Engineer: A phenylalanine sits at the middle of this site, on a helix of a DUF4145 domain-containing protein from candidate phyla bacteria.

The target sequence is MKFMNEAERLEEIKTFIGNTKQSEELSFILISVLVCEKYIDEIIESMLINGKYLTNFKESKLYLFDKMKILKATGKFPERTYNMILGLNNLRNKFAHEISYSITEKDISTFGKYMGEKYFKIIEISRKTNLEKMELIVFFTFGHLAKILEYKEEIKLK

The starting 65-residue minibinder is SKVKEAVYDKMDEIEEAAGGKASPQFKKLLKLARENVYLAEDDEETMNALRALKYFLKDAIKAMQ

Structure prediction before any mutation:
């Protein structure tokens, strides 16, 4: 049924890909982008009376980037959060097109200006792996999305 | 700060409520949330870490209440 929970679907993806270290990075990025899209769907549905028309794939056939363009067009979606999600989607695309892709230090650095100078510098100079740094960046992104949903009355279109 | 202490306390409550039912994914999520609180530059970023955690756990949090 379409309403199987998201955790069950994500776990099936991890099992299919396997349990290597590259598979771990791929799984994390795929899951992260899926979670971002879930947030974005809820945000669109909060902004628009008939937002479900845009978020229901059978009706609209919109992918994540199409939904991001809609959010950009509203003028009410924070640019910082938009650019972080765009960066994650671009990283997901690198994994989708390169069999052995691994997260690079350059990938990490593309998020620095959106996270605040002090916060980014702490992450960049830490002894964490690139995956661990991305985990922190992704969770920071989720926090911004969650805040937008908490204040959803402020994003409603007239 | 007082907001960080309050958020850490809430995260401790969430962890205790999960107890032995905590999955590895739950433990990882909580670790990431705590690290985001540590790195937070202001109260809003601190609250955002809790907001993200609660979003993932809203069904589990309801069951604990």
């Amino acid at each position: 049924m379409k309403f199987m929970n998201e955790a069950e679907r994500l776990e099936e993806i991890k099992t299919f890909i396997g349990n290597t270290k590259q598979s771990e990075e791929l799984s994390f990025i795929l899951i992260s982008v899926l979670v971002c899209e879930k947030y974005i769907d809820e945000i669109i549905e909060s902004m628009l009376i008939n937002g479900k028309y845009l978020t229901n794939f059978k009706e609209s056939k919109l992918y994540l980037f199409d939904k991001m363009k809609i959010l950009k067009a509203t003028g009410k979606f924070p640019e910082r959060t938009y650019n972080m999600i765009l960066g994650l989607n671009n990283l997901r695309n690198k994994f989708a097109h390169e069999i052995s892709y691994s997260i690079t230090e350059k990938d990490i650095s593309t998020f620095g200006k959106y996270m605040g100078e002090k916060y980014f510098k702490i992450i960049e100079i830490s002894r964490k792996t690139n995956l661990e740094k991305m985990e922190l960046i992704v969770f920071f992104t989720f926090g911004h999305l969650a805040k937008i949903l908490e204040y959803k009355e402020e994003i409603k279109l007239k | 700060s007082k907001v960080k202490e309050a958020v850490y306390d809430k995260m401790d409550e969430i962890e205790e409520a999960a107890g032995g039912k905590a999955s590895p994914q739950f433990k990882k999520l909580l670790k990431l949330a705590r690290e985001n609180v540590y790195l937070a530059e202001d109260d809003e970023e601190t609250m955002n870490a809790l907001r993200a955690l609660k979003y993932f756990l809203k069904d589990a949090i309801k069951a604990m209440q």

How do they meet?

Analyst: Every structure and outcome here is a computed prediction, unchecked by experiment. That phenylalanine is target F139, and binder L32, A33, N36 and A52 gather around it from helices 2 and 3. Toward the edges, binder K28, E35, E44 and R51 form salt bridges with target E135, K128, K147 and E150, respectively.

Engineer: What does E44Y+E45D+A52P+L53F do to complex formation?

Analyst: It is predicted to leave it about unaffected, so the starting design remains the current lead. In helix 3, Y44 gives up the salt bridge to target K147, while D45 gains one to target R80 and a hydrogen bond to H144. P52 adds contact with target G143, and F53 leans more fully on F139. Gains and losses may cancel.

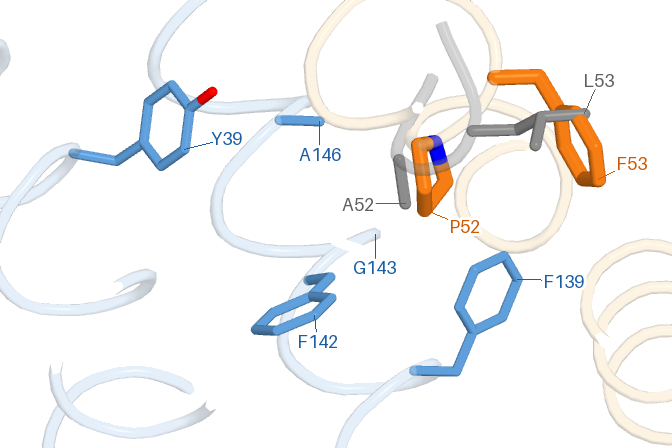
A52P+L53F near target F139, F142 and G143, with old side chains gray, new ones orange and target residues blue. In every panel, a dashed line is a polar contact in that particular model; a bond that most other predictions lack is treated as absent in the text.

Engineer: Does S23T+K27L+F56L+K58R make the binder less effective?

Analyst: No, it is predicted to be more effective, and becomes the current lead. L56, in helix 3, keeps target F142 and trades V35 for Y39 and F139. Loop residue R58 still sits near the like-charged target K38 but now pairs with E42, and binder D59 pairs with that lysine. Positions 23 and 27 make no lasting contact, so the gain plausibly comes from 56 and 58, though neither is tested alone.

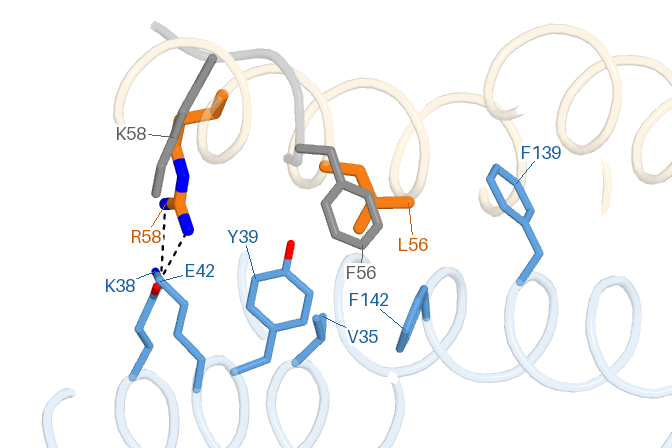
F56L+K58R with target K38, Y39, E42, F139 and F142.

Engineer: Is E41V+A49D beneficial for engaging the target?

Analyst: No, it is predicted to be severely detrimental, and the binder docks differently. Loop residue E41 hydrogen-bonds to the backbone of target K118 and Y119, which a valine side chain cannot do. D49 replaces an alanine that only grazes target F139, and reaches R80 and H144. Either the lost anchor or the new charge could drive the shift.

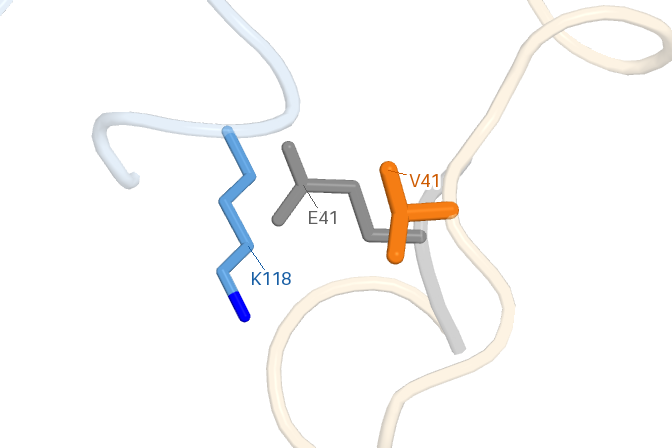
E41V near target K118, with the old binder laid onto the new pose.

Engineer: Does L32D+E41A+E44I+L56W bind more tightly than the current lead?

Analyst: No, far less tightly by prediction, with no reliable placement on the target. D32 puts a charge where leucine meets target L136 and F139, beside the acidic E135. The carboxylates at binder 41 and 44 vanish, and W56 may crowd the aromatic patch. Any of these could be responsible.

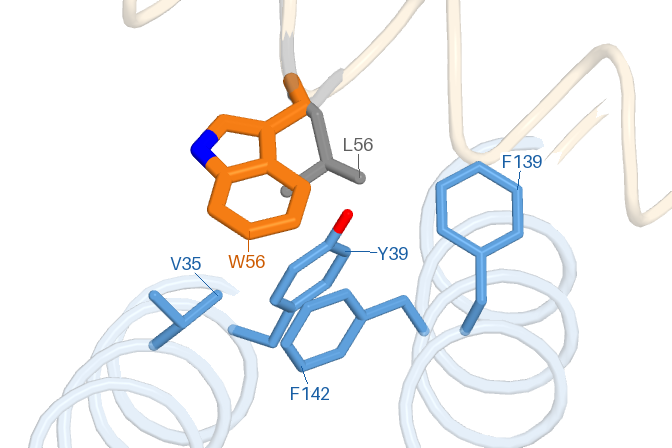
L56W with target V35, Y39, F139 and F142.

Engineer: True or false: K28E+E44M+R51M+R58S boosts affinity.

Analyst: False; predicted affinity falls sharply, and the docking becomes uncertain. The original side chains form salt bridges with target E135, K147, E150 and E42, and no replacement can keep its pairing. E28 would also face a like charge. The combined loss of charge matching is a likely cause.

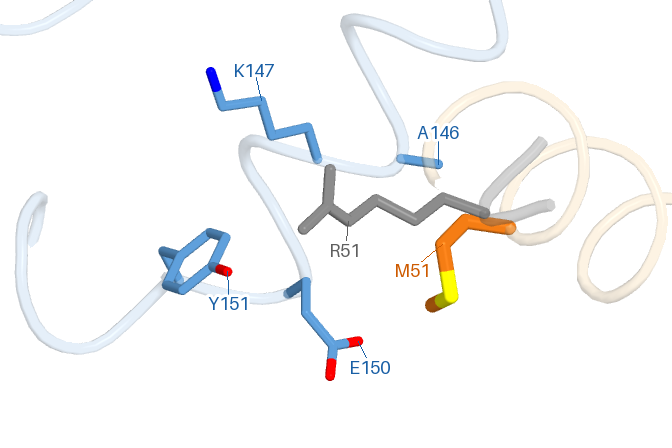
R51M with target A146, K147, E150 and Y151.

Engineer: How does A52L+L53A affect complex formation?

Analyst: It is predicted to be strongly disfavored, and no convincing complex emerges. A52 fits against target F139 and F142, where leucine may be too long. L53 hardly reaches the target, but trimming it could weaken the binder's own core.

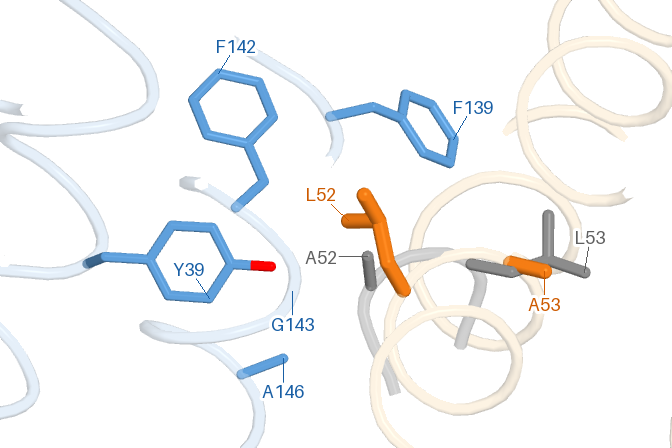
A52L+L53A with target F139, F142 and G143.

Engineer: Is the binder less effective with A33E+L39Y+L56V+R58H?

Analyst: Yes, much less effective in the prediction. H58 loses the salt bridge to target E42, and the shorter V56 no longer reaches target Y39. The new tyrosine at binder 39 keeps leucine's partners, but E33 sets a charge against target F139, a poor match for a nonpolar ring. The blame cannot be divided.

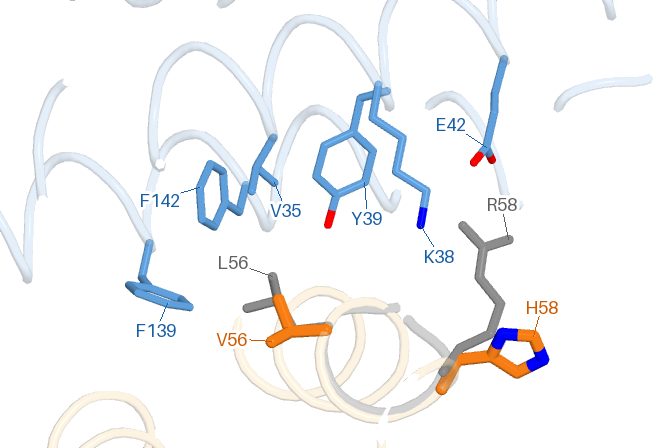
L56V+R58H with target Y39, E42, F139 and F142.

Engineer: Can L39F+E45H+N48R+A49Y be regarded as beneficial?

Analyst: No, it is predicted to be very harmful, leaving no trustworthy binding position. H45 removes the acid paired with target R80. N48 lies over target G143, where the helices approach closely, so arginine there and tyrosine at neighboring 49 may simply not fit.

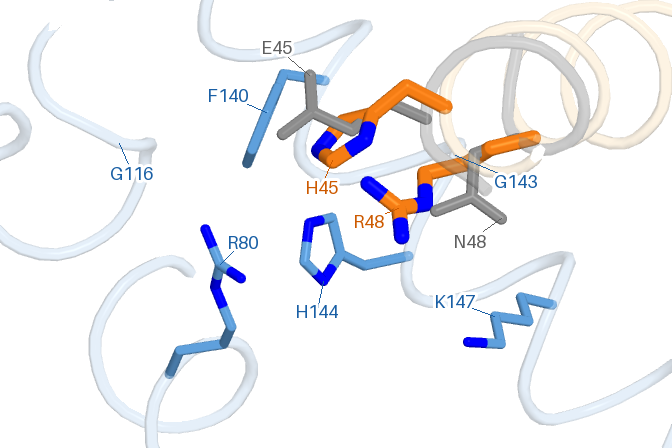
N48R+E45H with target R80, F140, G143 and H144.

Engineer: Does K28I+N36H+L39F+Y55L grip more tightly than the current lead?

Analyst: No, it is expected to bind about as tightly, and is not carried forward. I28 drops the salt bridge to target E135. H36 keeps the hydrogen bond to target Y119 and adds contacts with L136 and F140, perhaps compensating. F39 still meets target Y119 and I122, and L55 still covers target Y39, A146 and L149, so both nonpolar swaps seem tolerable here.

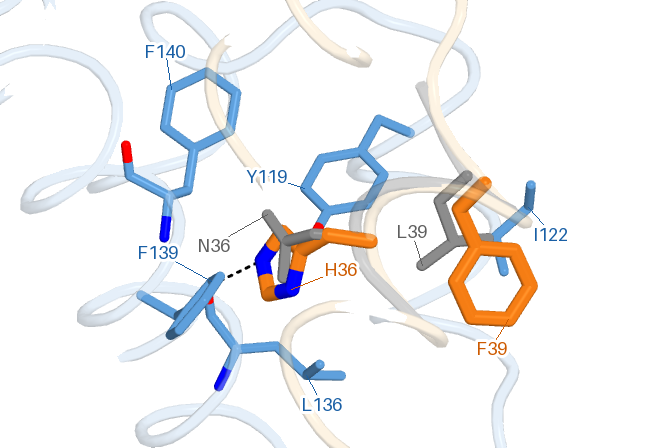
N36H+L39F with target Y119, I122, L136, F139 and F140.

Engineer: True or false: E41R+R58P raises affinity.

Analyst: False; computed affinity drops steeply. R41 loses the hydrogen bonds to the target backbone and lies near the like-charged target R80. P58 gives up target E42, and binder N36 loses its bond to target Y119. Backbone NH groups need an acceptor, which glutamate offers and the arginine side chain does not.

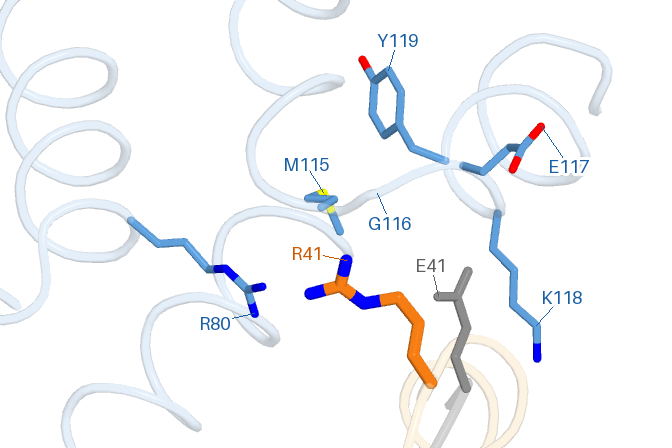
E41R with target R80, K118 and Y119.

Engineer: What is the outcome of R51Q+R58L for complex formation?

Analyst: It is predicted to be disfavored. Q51 still touches target E150, but without the salt bridge or arginine's reach across A146 and K147. L58 leaves target E42 unpaired. Both mutations remove a positive charge facing a target acid, which probably explains the decline.

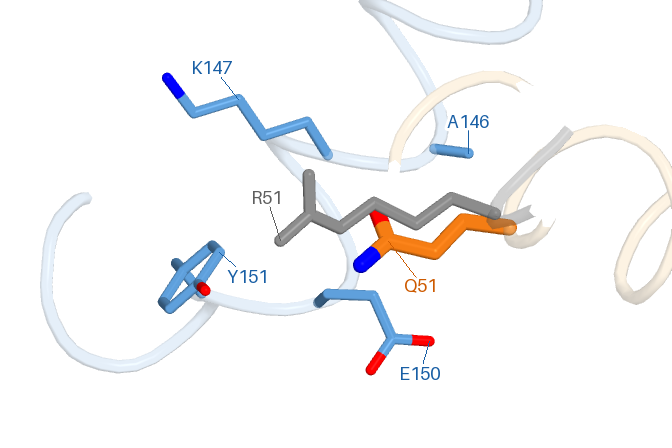
R51Q with target A146, K147 and E150.

Engineer: Does A52V+Y55V render the binder less effective?

Analyst: No, it is predicted to be about equally effective, so the current lead stays. V52 keeps target F139 and F142, although binder L56 loses both. V55 holds target Y39 and A146 but lets go of L149. Position 52 apparently accepts a modest increase in size, and the contacts do not explain why the losses cost so little.

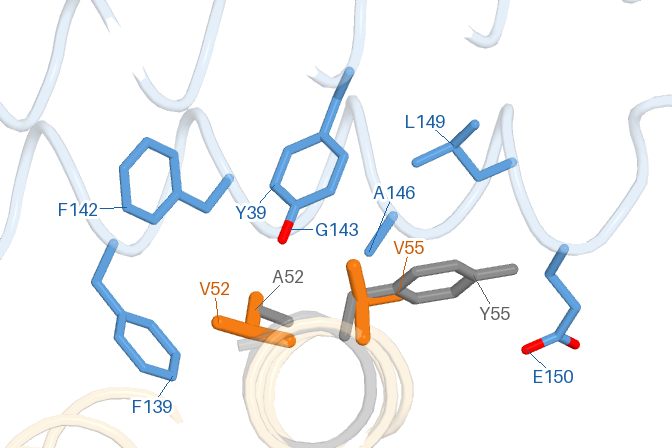
A52V+Y55V with target Y39, F139, F142, A146 and L149.

Engineer: Is D59P+A60D good for target engagement?

Analyst: Yes, it is predicted to be beneficial, and becomes the current lead. The local contacts look poorer: P59 loses the salt bridge to target K38 and the hydrogen bond to Y39, while D60 takes over the unfavorable spot near E42. However, binder I61 now meets target K38, and M64 meets target L34 and V35. Proline at the start of helix 4 may reposition that helix and extend the nonpolar interface.

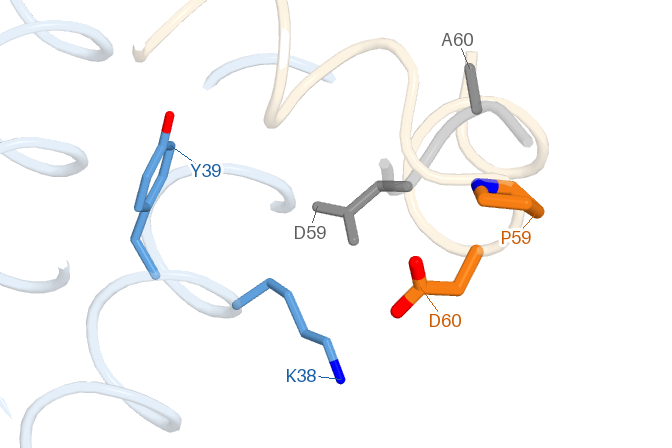
D59P+A60D with target K38 and Y39.

Engineer: Does L29M+N36R+E44Y+N48F bind more tightly than this current lead?

Analyst: No, the modelled binding is far weaker. R36 loses the hydrogen bond to target Y119, and Y44 trades the salt bridge with target K147 for a hydrogen bond. M29, like leucine, only brushes the target. F48 spreads over target F140, G143 and H144, but binder E45 loses F140, so the added bulk may displace its neighbors.

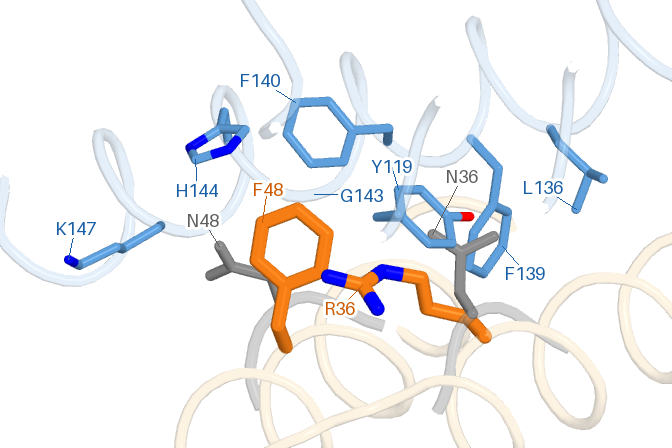
N36R+N48F with target Y119, F139, F140, G143 and H144.

Engineer: True or false: L32F+L39M+R51I+Y55F improves affinity.

Analyst: False; expected affinity goes down a long way. F32 loses target L136, though M39 picks it up along with I123. I51 cannot pair with target E150, and F55 lacks the hydroxyl that bonds to target E42 in the current lead. Extra nonpolar contact seemingly fails to replace those polar links.

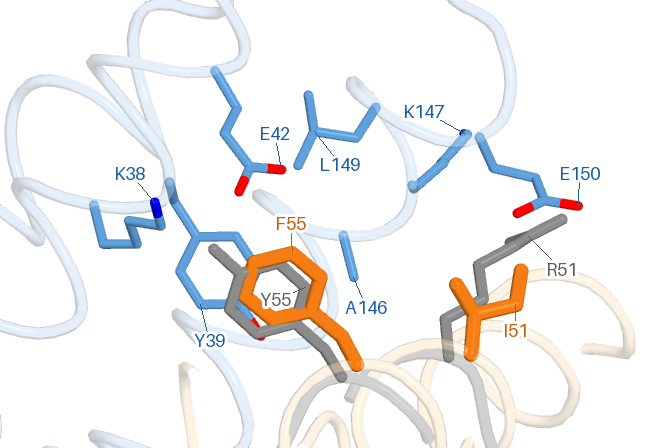
Y55F+R51I with target Y39, E42, A146, L149 and E150.

Engineer: What happens to complex formation with N36Y+Y55K?

Analyst: It is predicted to be heavily disfavored. Y36 adds contact with target F140 but loses the hydrogen bond to Y119. K55 leaves target L149 and pairs with E42, while binder R58 loses that same partner and I61 slips off target K38. The new salt bridge therefore appears only to replace an existing one.

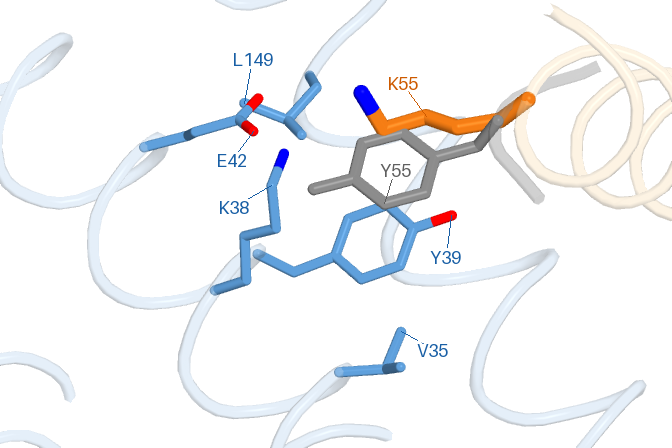
Y55K with target K38, Y39, E42 and L149.

Engineer: Does E35T+L39V+E44L+R51K make binding less effective?

Analyst: Yes, far less by prediction, and the binder finds no dependable position. T35 and L44 remove the acids facing target K128 and K147, and V39 may be too short for target Y119 and I122. K51 keeps its charge, but its own effect cannot be separated.

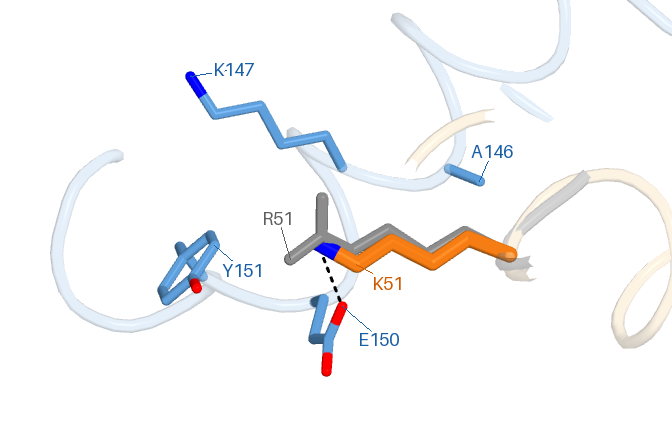
R51K with target A146, K147, E150 and Y151.

Engineer: Can L39M+E44A+A49R+L53F be considered beneficial?

Analyst: No, it is predicted to be highly detrimental, with the docking unresolved. A44 gives up target K147, and R49 puts a long, charged side chain where alanine just skims target F139. That is a plausible culprit, though M39 and F53 also alter the packing.

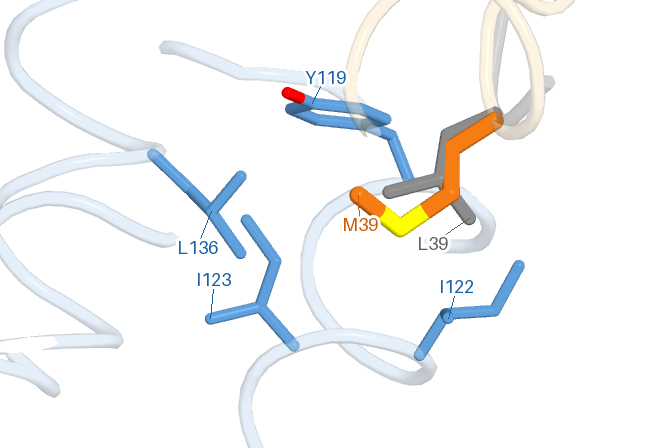
L39M with target Y119, I122, I123 and L136.

Engineer: Which design is best overall?

Analyst: The one carrying S23T+K27L+F56L+K58R+D59P+A60D, which is predicted to bind far better than the start, with a confidently modelled interface.

Its sequence is SKVKEAVYDKMDEIEEAAGGKATPQFLKLLKLARENVYLAEDDEETMNALRALKYLLRPDIKAMQ

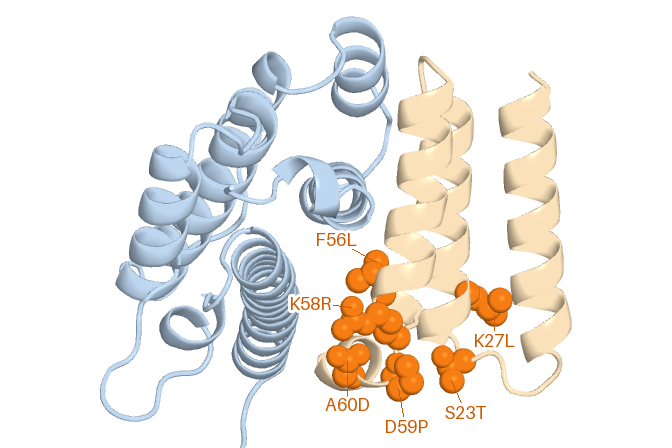
The final complex, with the target pale blue, the binder pale orange and side chains that differ from the start as orange spheres.

Engineer: So what does this target want from a binder?

Analyst: The predictions favor a compact nonpolar center around target F139 and F142: leucine at binder 32 and 56, and small residues at 33 and 52. Leucine or phenylalanine at 39 covers target Y119 and I122, while asparagine or histidine at 36 hydrogen-bonds to that tyrosine. Y55 suits target Y39, E42 and L149, though leucine and valine pass in an earlier lead. P59 with D60 is favored, probably by bringing I61 and M64 onto the target.

Around the rim, they favor E41 against the target backbone, and E35, E44, E45, R51 and R58 opposite target K128, K147, R80, E150 and E42, respectively. Since the mutations come in groups, these individual roles are inferences. The predictions argue against charge at binder 32 or 33, bulk at 48 or 49, replacing E41, and removing several rim salt bridges at once.